Antibody Fv design against the quinol monooxygenase YgiN

The target is the quinol monooxygenase YgiN from Streptomycetaceae.

Target sequence: MSVVVTAVVHPKQGKLEEALAAYGRYIDAVHAEPGCELYALHTDGSSIVVIEKWASRADLDAHAKGEVLAALGPELDALRERPADVTVLEPRPAGGGRGAL

Starting Fv, numbered sequentially along each chain: VH: EVQLQESGPSLVKPSQTLSLTCSVTGDSIRFVFRSWIRKFPGNKLEYMGYIYSTEFTLYHPSLKSRISITRDTSKNQYYLQLNSVTTEDTATYYCASGNAFVWGAGTTVTVSS VL: DIVLTQSPATLSVTPGDSVSLSCRASQSIMSFLHWYQQKSHESPRLLIKYAKKLESGIPSRFSGSGSGTDFTLSINSVETEDFGMYFCQQPLHKLATFGGGTKLEIK

Co-folded model of the target and the binder:
């Protein structure tokens, strides 16, 4: 059963672009992880929202314990005000392809 | 597919500024990092630095006082400026994108009086 | 700075030989290592990502292994087009670094 995740990151004042750059250095590595179907960066100009889709909860759990986050996490801790707001979501698709991630 | 092409002078005199342009075509999603890398005679590679999307740059510490990487998103180009060059800056200069790099064709720059 | 040390500096072989090229990191870089080939007058060509992942379009005679500090690029049955320079690269922290290269040359 696939899962969708939103992660909202709150960079320290003046650190938005550096935090986005940190994500960017690792994003291809995240895309290469088993079960990664989507890992996409977004910003509203002050925060970062990552929208993710994983083929299974087990794949998400492996990502959470994986090498990429082991390297990226400490770098982001130095750049953010507080831990990310992470929400794990069950997909509820509707309509055609436009109603599913 | 992203393609990168360097342009600029092949000969620069000592104490002058080396200015190079990287023109980028193809999939813009792959422009997260816009890097410059050089290869010295003897095949040593040096990562010079990058510019990320807007005004965030990161430079090799040995170059920090004389390097500038800038970009023009309307032209899909980014630039290297290296001030106060010496003969030790003679190298093949590559623009590159990503962290498992996609490389430009490379341009050889000789610094000689 | 993370230093990558490649050995040997030069490897002289006959086509058909199988070879291994070493890259050693000064500290653990987990699996974050890439391998490139560069022939004369060409740009580097990505062969292997993340220590072990063969890049699309690269012949299966190339393979990568290792993690932590010790990494190996293997070429099973070298072909004439394989001669050239081989570089390793780590992308782990802020700035990339490269190994000094191994020249694969015909004996």
């Amino acid at each position: 059963m696939s899962v969708v995740v939103t992660a909202v990151v709150h960079p320290k004042q003046g650190k938005l672009e550096e935090a986005l750059a940190a994500y960017g250095r690792y994003i291809d590595a995240v895309h290469a992880e088993p079960g990664c179907e989507l890992y996409a960066l977004h910003t509203d100009g002050s925060s970062i929202v990552v929208i993710e889709k994983w083929a299974s909860r087990a794949d998400l759990d492996a990502h959470a314990k994986g090498e990429v986050l082991a390297a990226l996490g400490p770098e982001l801790d130095a750049l953010r005000e507080r831990p990310a707001d992470v929400t794990v979501l069950e997909p509820r698709p509707a309509g055609g392809g436009r109603g599913a991630l | 597919e992203v393609q990168l092409q360097e342009s600029g002078p092949s000969l620069v005199k000592p104490s002058q500024t080396l200015s190079l342009t990287c023109s980028v075509t193809g999939d813009s999603i792959r422009f997260v990092f816009r890097s410059w890398i050089r290869k010295f005679p003897g095949n040593k590679l040096e990562y010079m630095g990058y510019i990320y999307s807007t005004e965030f740059t990161l430079y090799h510490p040995s170059l920090k006082s004389r390097i500038s990487i800038t970009r023009d998103t309307s032209k899909n180009q980014y630039y290297l400026q290296l001030n106060s060059v010496t003969t030790e800056d003679t190298a093949t200069y590559y623009c590159a994108s990503g962290n498992a790099f996609v490389w430009g064709a490379g341009t050889t720059v000789t610094v000689s009086s | 700075d993370i230093v990558l040390t490649q050995s040997p500096a030069t490897l002289s072989v006959t086509p058909g030989d199988s070879v291994s090229l070493s890259c050693r990191a000064s500290q653990s870089i987990m699996s974050f290592l890439h391998w490139y080939q560069q022939k004369s007058h060409e740009s580097p060509r990505l062969l292997i990502k993340y220590a072990k992942k063969l890049e699309s379009g690269i012949p299966s005679r190339f393979s990568g292994s290792g993690s932590g500090t010790d990494f190996t690029l293997s070429i099973n049955s070298v072909e004439t087009e394989d001669f050239g320079m081989y570089f390793c690269q780590q992308p782990l922290h802020k700035l990339a670094t490269f190994g000094g290269g191994t020249k694969l040359e015909i004996k």

All structures and binding effects here are model predictions, and none is an experimental finding.

Round 1 changes VH Phe33 to Tyr and VL Phe32 to Ile, which is predicted to diminish binding sharply against the starting design, the initial reference. VH Tyr33 keeps target Gly24 and Arg25 but leaves Ala21. VL Phe32, in CDR-L1, lay against target Tyr26, Glu67, Val68 and Ala71, whereas Ile makes no lasting contact. Losing that broad aromatic surface is probably the larger cost.

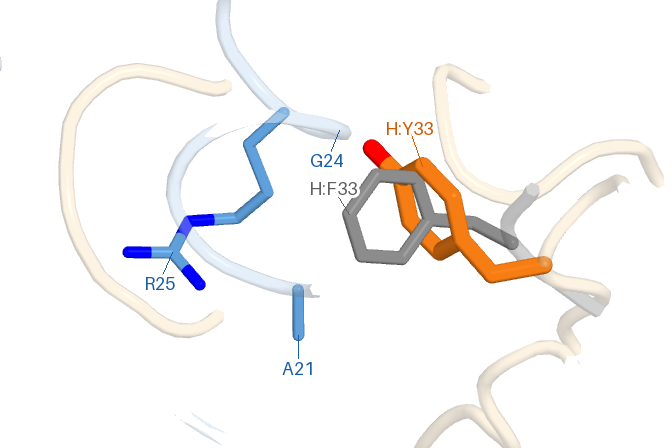
VH Phe33 to Tyr beside target Ala21, Gly24 and Arg25, with the old side chain gray, the new one orange and target residues blue. Dashes in these pictures mark polar contacts in a single prediction; the text follows the consensus of the predictions, so the two can differ.

Round 2 changes VH Tyr52 to Thr and VL Lys94 to Arg. The pair is predicted to diminish binding. In CDR-H2, the smaller Thr still meets target Ala21 but not Leu20. VL Arg94 gains a salt bridge to target Glu18, but hydrogen bonds from VH Ser53 to target Glu17 and from the VL Leu92 backbone to target Tyr26 disappear, and the new ion pair apparently cannot compensate.

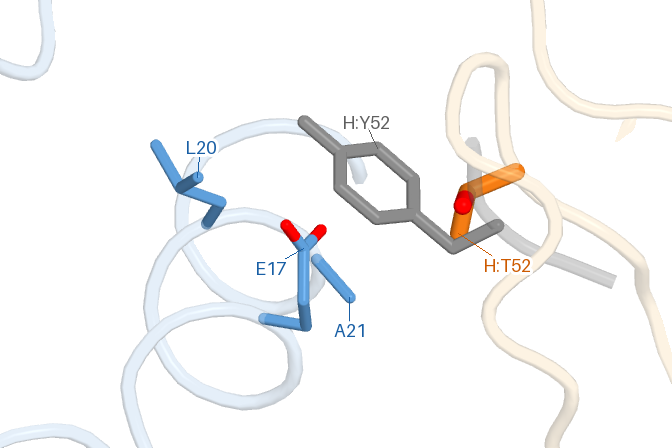
VH Tyr52 to Thr, with target Glu17, Leu20 and Ala21.

Round 3 changes VL Phe32 to Asn and VL Lys53 to Asn, and a steep fall in binding is predicted. Small, polar Asn32 gives up the ring's packing and only grazes target Ala29, while Asn53 loses a marginal contact with target Ala32. VL Ser31 also loses a hydrogen bond to target Glu67. New bonds elsewhere, to target Gly24 and Asp28, seem a poor substitute.

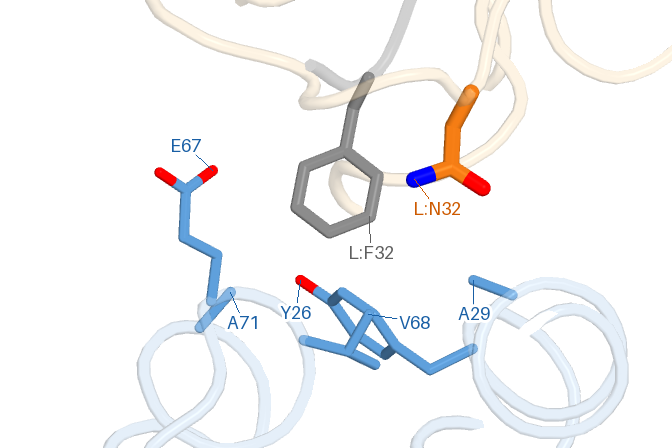
VL Phe32 to Asn, with target Tyr26, Ala29, Glu67, Val68 and Ala71.

Round 4 changes VL Lys53 to Arg and VL His93 to Gly. This is predicted to boost binding, and the variant becomes the reference. Arg53 only brushes target Ala32, as Lys did. In CDR-L3, His93 had no lasting contact, but the Gly93 backbone hydrogen-bonds to target Arg25 and Tyr26, while the VL Leu92 bond to Tyr26 goes. Removing the side chain plausibly lets the loop fit closer, though neither change is tested alone.

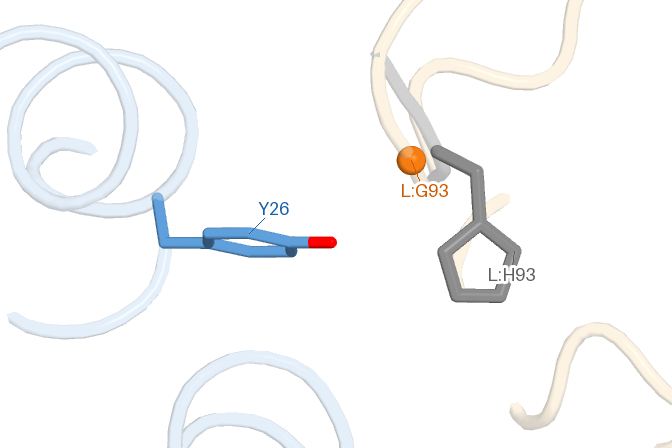
VL His93 to Gly, with target Tyr26.

Round 5 changes VH Phe56 to Arg and VL Phe32 to Asn. Binding is predicted to diminish greatly, and no reliable bound structure emerges. VH Phe56 had rested on target Glu17, Glu18 and Ala21. Arg might seem suited to those acids, but with a ring removed from each chain, its own effect cannot be judged.

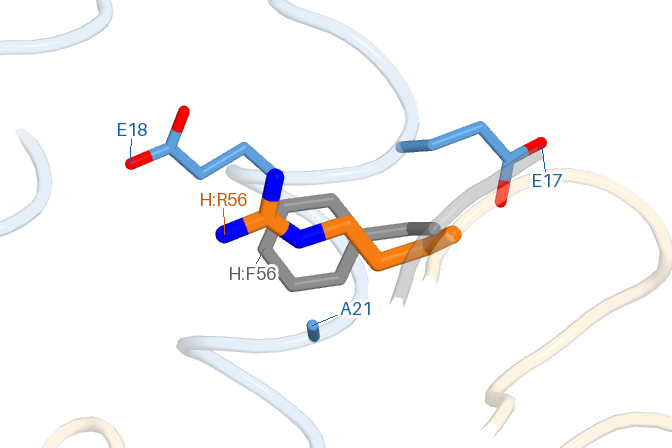
VH Phe56 to Arg, with target Glu17, Glu18 and Ala21.

Round 6 changes VH Tyr52 to Val and VL Arg53 to Ser, a combination predicted to diminish binding. Neither new residue holds a contact, so packing on target Leu20 and Ala21 is lost, and VH Thr54 replaces VH Ser53 as the hydrogen-bond partner of target Glu17. Val is hydrophobic but probably too short to stand in for the ring.

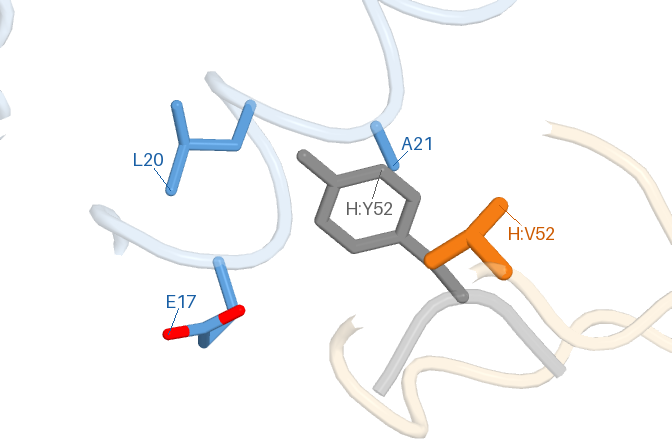
VH Tyr52 to Val, with target Glu17, Leu20 and Ala21.

Round 7 changes VL Leu92 to Val and VL Lys94 to Val. The prediction is diminished binding. Val92 gains a backbone hydrogen bond to target Tyr26, but uncharged Val94 drops the salt bridge that Lys94 makes to target Glu18 in this reference. Backbone bonds from VL Gly93 to target Arg25 and VL Ser31 to target Glu67 also go, suggesting that the branched side chains unsettle the loops.

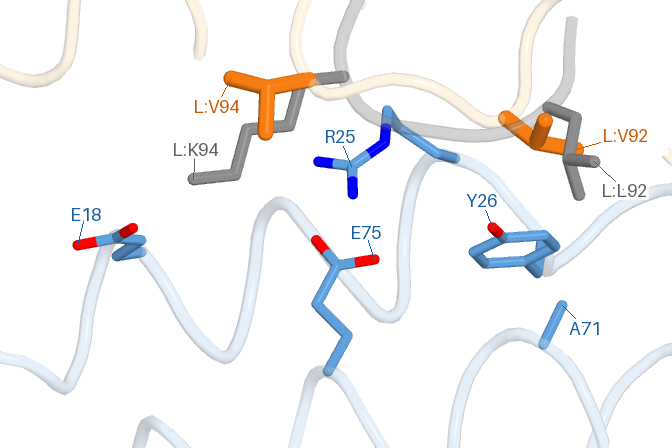
VL Leu92 to Val and VL Lys94 to Val, with target Glu18, Arg25, Tyr26, Ala71 and Glu75.

Round 8 changes VH Tyr50 to Met and VL Tyr50 to Ala, and binding is predicted to diminish. VH Met50 still lies against target Arg25 but has no hydroxyl to bond with it. VL Ala50 loses both the packing on target Ala29 and the hydrogen bond to its backbone. Either tyrosine could account for the decline.

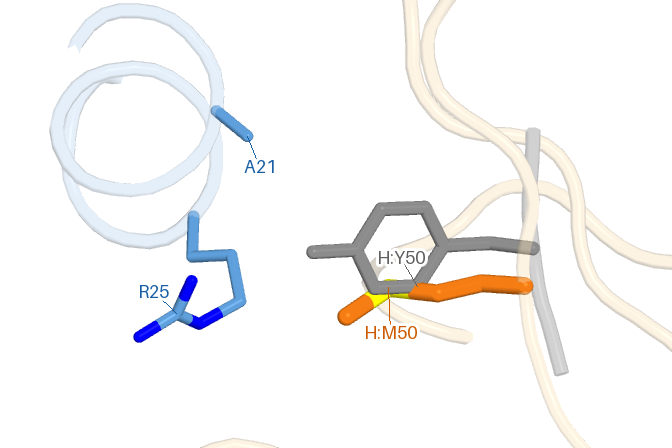
VH Tyr50 to Met, with target Ala21 and Arg25.

Round 9 changes VH Arg30 to Ile and VH Asn99 to Tyr. Predicted binding is essentially unchanged, so the reference stays. Position 30 makes no lasting contact either way. In CDR-H3, Tyr99 keeps the packing on target Arg25 but loses the hydrogen bond to its backbone, which suggests that bond is dispensable.

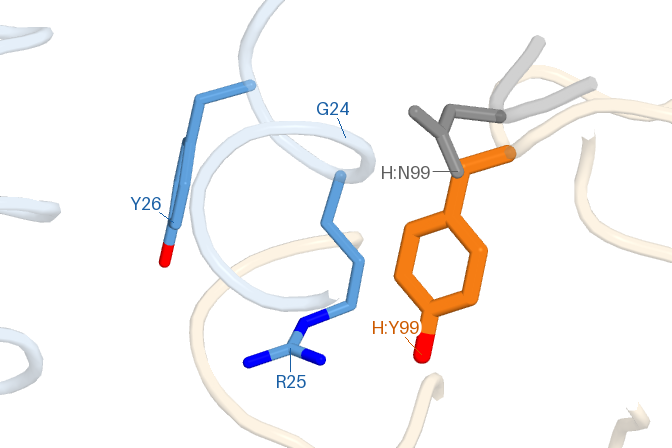
VH Asn99 to Tyr, with target Gly24, Arg25 and Tyr26.

Round 10 changes VL Met30 to Lys and VL Gly93 to Trp, which is predicted to diminish binding severely. Lys30 rests on target Glu67 as Met did, without forming a salt bridge. Trp93 loses the backbone bonds to target Arg25 and Tyr26 and merely skims Tyr26. As with the original His, a bulky side chain seems to hold this backbone away.

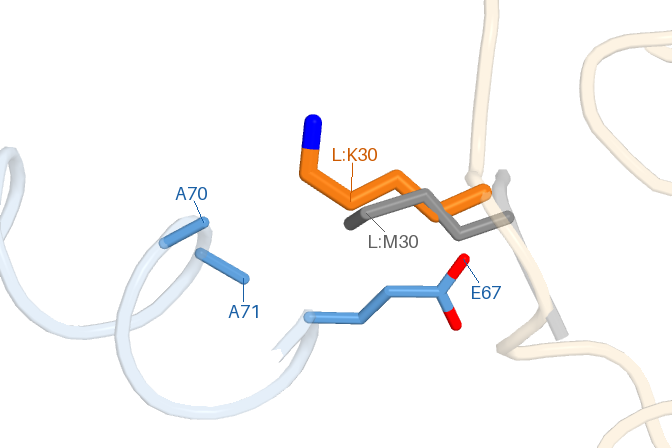
VL Met30 to Lys, with target Glu67, Ala70 and Ala71.

Round 11 changes VH Phe33 to Trp and VH Ser53 to Asn. Together they are predicted to diminish binding. Trp33 keeps target Gly24 and Arg25 but not Ala21. Asn53, although polar, fails to reproduce the Ser hydrogen bond to target Glu17, so the short hydroxyl may fit that spot better.

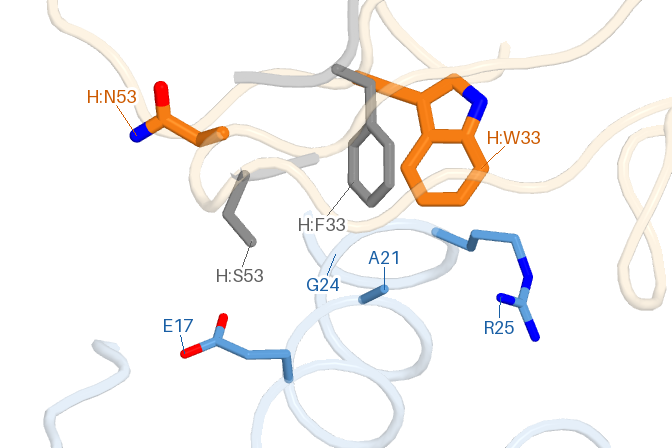
VH Phe33 to Trp and VH Ser53 to Asn, with target Glu17, Ala21, Gly24 and Arg25.

Round 12 changes VH Tyr52 to Arg and VL Tyr50 to Glu. A large loss of binding is predicted, and the complex cannot be placed with confidence. The tyrosines had covered target Leu20 and Ala21, and target Ala29, respectively. Charged groups probably suit these nonpolar patches poorly, but there are no dependable new contacts to check.

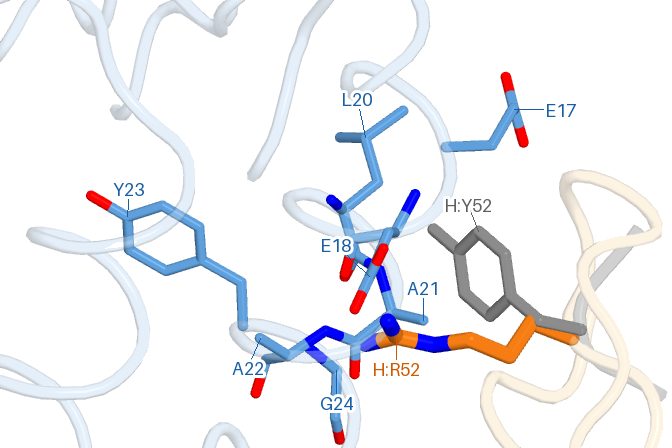
VH Tyr52 to Arg, laid onto the reference's pose, with target residues from Glu17 to Gly24, including Leu20 and Ala21.

Round 13 changes VH Ser53 to Leu and VL Phe32 to Tyr, and is predicted to diminish binding strongly. Leu53 trades the hydrogen bond to target Glu17 for packing on Glu17 and Leu20. VL Tyr32 keeps target Tyr26 and reaches Ala29 but leaves Glu67, Val68 and Ala71, hinting that even an added hydroxyl displaces the ring. VH Tyr50 also loses its hold on target Arg25.

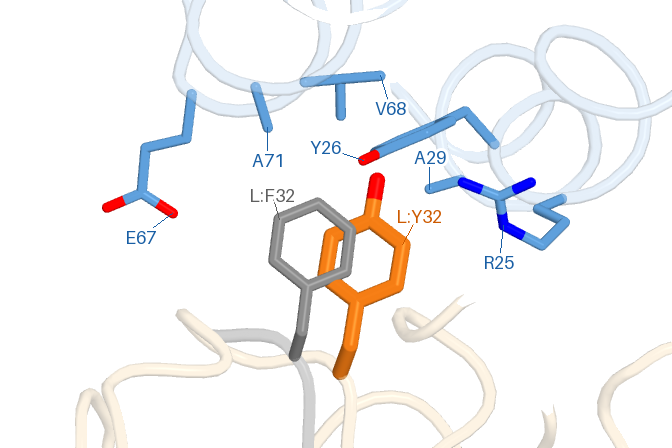
VL Phe32 to Tyr, with target Arg25, Tyr26, Ala29, Glu67, Val68 and Ala71.

Round 14 changes VH Phe33 to Gly and VH Tyr52 to Phe. Binding is again predicted to diminish sharply. Gly33 has no side chain to cover target Ala21, Gly24 and Arg25, and Phe52 keeps Ala21 but loses Leu20. Both changes thin the packing along the same target helix, a likely reason for the drop.

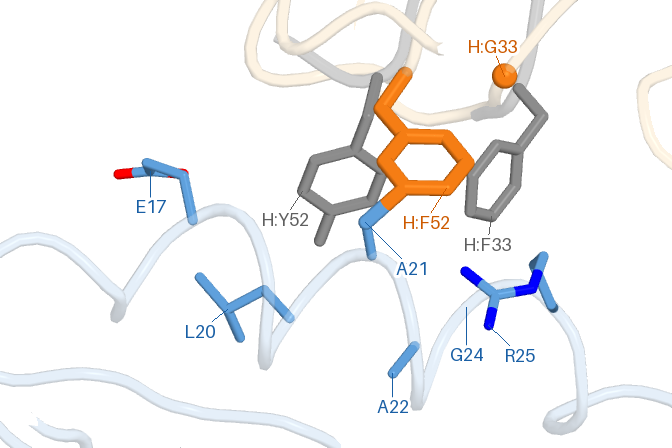
VH Tyr52 to Phe and VH Phe33 to Gly, with target Leu20, Ala21, Gly24 and Arg25.

Round 15 changes VH Phe33 to Ile and VL Arg53 to Ile. The pair is predicted to boost binding and is carried into a new reference. VH Ile33 packs against target Gly24 and Arg25 but not Ala21, just as Tyr and Trp did, and VL Ile53 only brushes target Ala32. The VL Lys94 salt bridge to target Glu18 disappears, so it is apparently not essential. These contacts do not explain the gain.

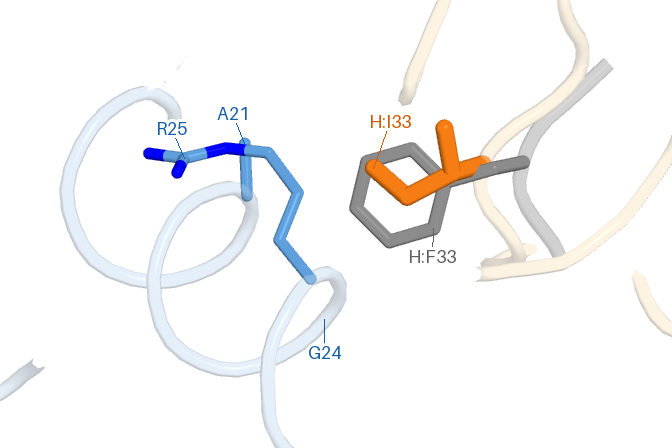
VH Phe33 to Ile, with target Ala21, Gly24 and Arg25.

Round 16 changes VH Tyr52 to Val and VH Phe56 to Asn, with a large predicted decline in binding. Val52 reaches only target Ala21, and Asn56 just grazes target Glu17 and Glu18. CDR-H2 appears to need broad rings here, even beside acidic residues.

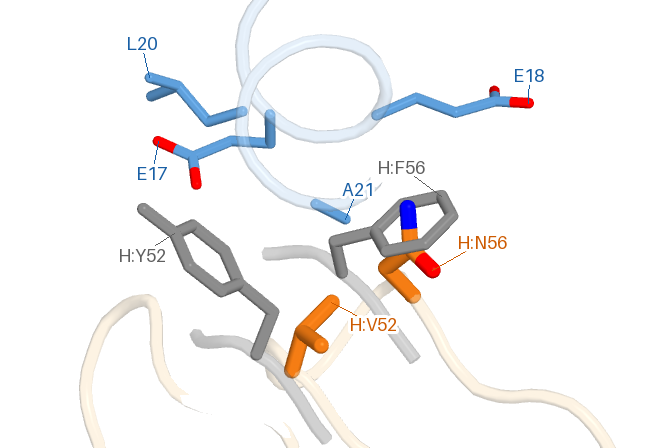
VH Phe56 to Asn and VH Tyr52 to Val, with target Glu17, Glu18, Leu20 and Ala21.

Round 17 changes VH Glu55 to Tyr and VL Lys94 to Trp, which is predicted to diminish binding. Tyr55 removes a like-charge pairing with target Glu17 but also most of the packing there. Trp94 loses the faint contacts Lys had with target Glu18, Arg25 and Glu75. The lost contacts may outweigh any relief from repulsion.

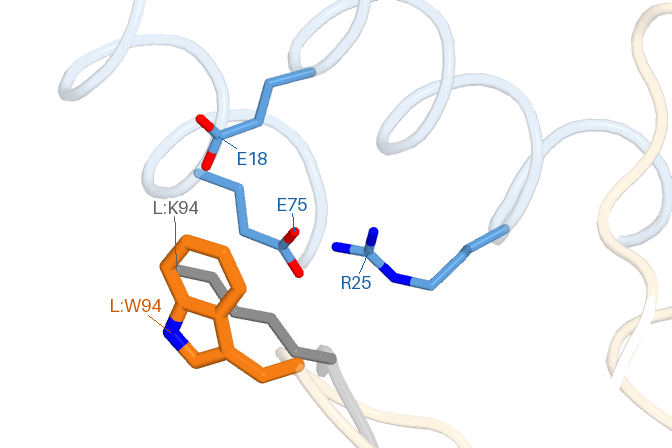
VL Lys94 to Trp, with target Glu18, Arg25 and Glu75.

Round 18 changes VH Thr54 to Glu and VL Pro91 to Gly. A boost in binding is predicted, and this variant becomes the reference. VH position 54 makes no lasting contact before or after, and VL Gly91 only skims target Tyr26. However, VL Met30 and Leu92 now pack on target Ala71 and VL Lys94 on target Arg25, while VH Asn99 loses its packing on Arg25. Replacing rigid Pro may let CDR-L3 settle, though the two changes are not separated.

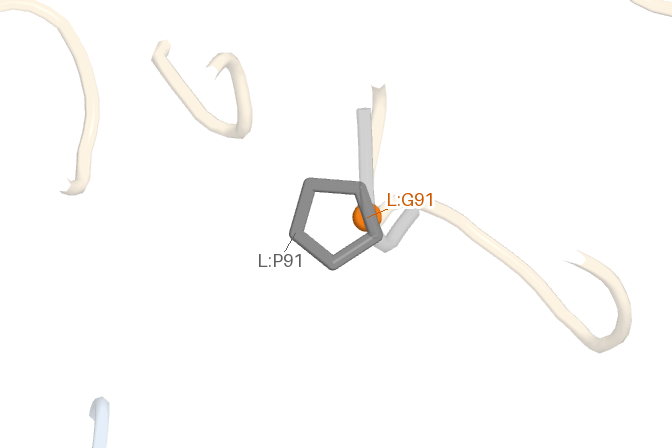
VL Pro91 to Gly, with no target residue near enough to be drawn.

The round 18 design is the best overall, with a confidently modelled interface and much stronger predicted binding than the start. It carries VH Ile33 and Glu54, and VL Ile53, Gly91 and Gly93.

Final sequence: VH: EVQLQESGPSLVKPSQTLSLTCSVTGDSIRFVIRSWIRKFPGNKLEYMGYIYSEEFTLYHPSLKSRISITRDTSKNQYYLQLNSVTTEDTATYYCASGNAFVWGAGTTVTVSS VL: DIVLTQSPATLSVTPGDSVSLSCRASQSIMSFLHWYQQKSHESPRLLIKYAKILESGIPSRFSGSGSGTDFTLSINSVETEDFGMYFCQQGLGKLATFGGGTKLEIK

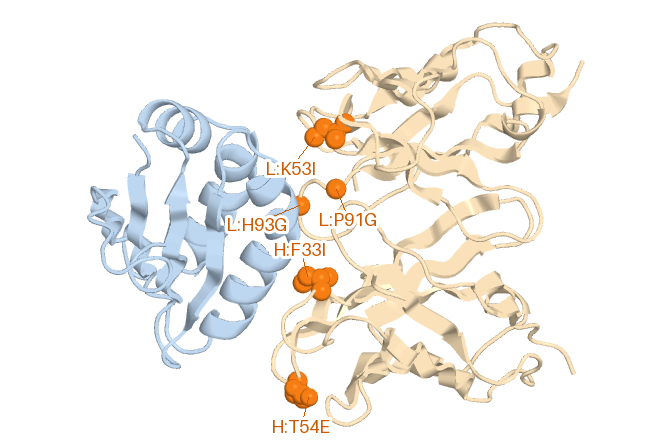
The final complex, with the target pale blue, the binder pale orange and side chains that differ from the start as orange spheres.

The predictions favor a binder that covers the target's helical surface, from Glu17 to Ala29 and from Glu67 to Glu75, with rings and close backbone contacts. They favor Phe at VL 32 against target Tyr26, Glu67, Val68 and Ala71, Tyr at VH 52 over target Leu20 and Ala21, and Phe at VH 56 over target Glu17, Glu18 and Ala21. At VH 33 they favor the compact, hydrophobic Ile, which in the final model meets target Ala21 as well as Gly24 and Arg25.

Hydroxyls supply the supporting hydrogen bonds, from VH Tyr50 to target Arg25, VH Ser53 to target Glu17 and VL Ser31 to target Glu67, while VL Tyr50 covers target Ala29. In CDR-L3, the predictions favor Gly at VL 93, whose backbone bonds to target Arg25 and Tyr26, with Gly at 91 and Lys kept at 94.

They disfavor replacing the rings at VL 32, VH 52 and VH 56, even conservatively where that was tried, putting bulk at VL 93, and giving up packing for a possible charge pair. Because every round combines two changes, these preferences are inferences, firmest at VL 32 and VH 52, where several different replacements all accompany weaker predicted binding.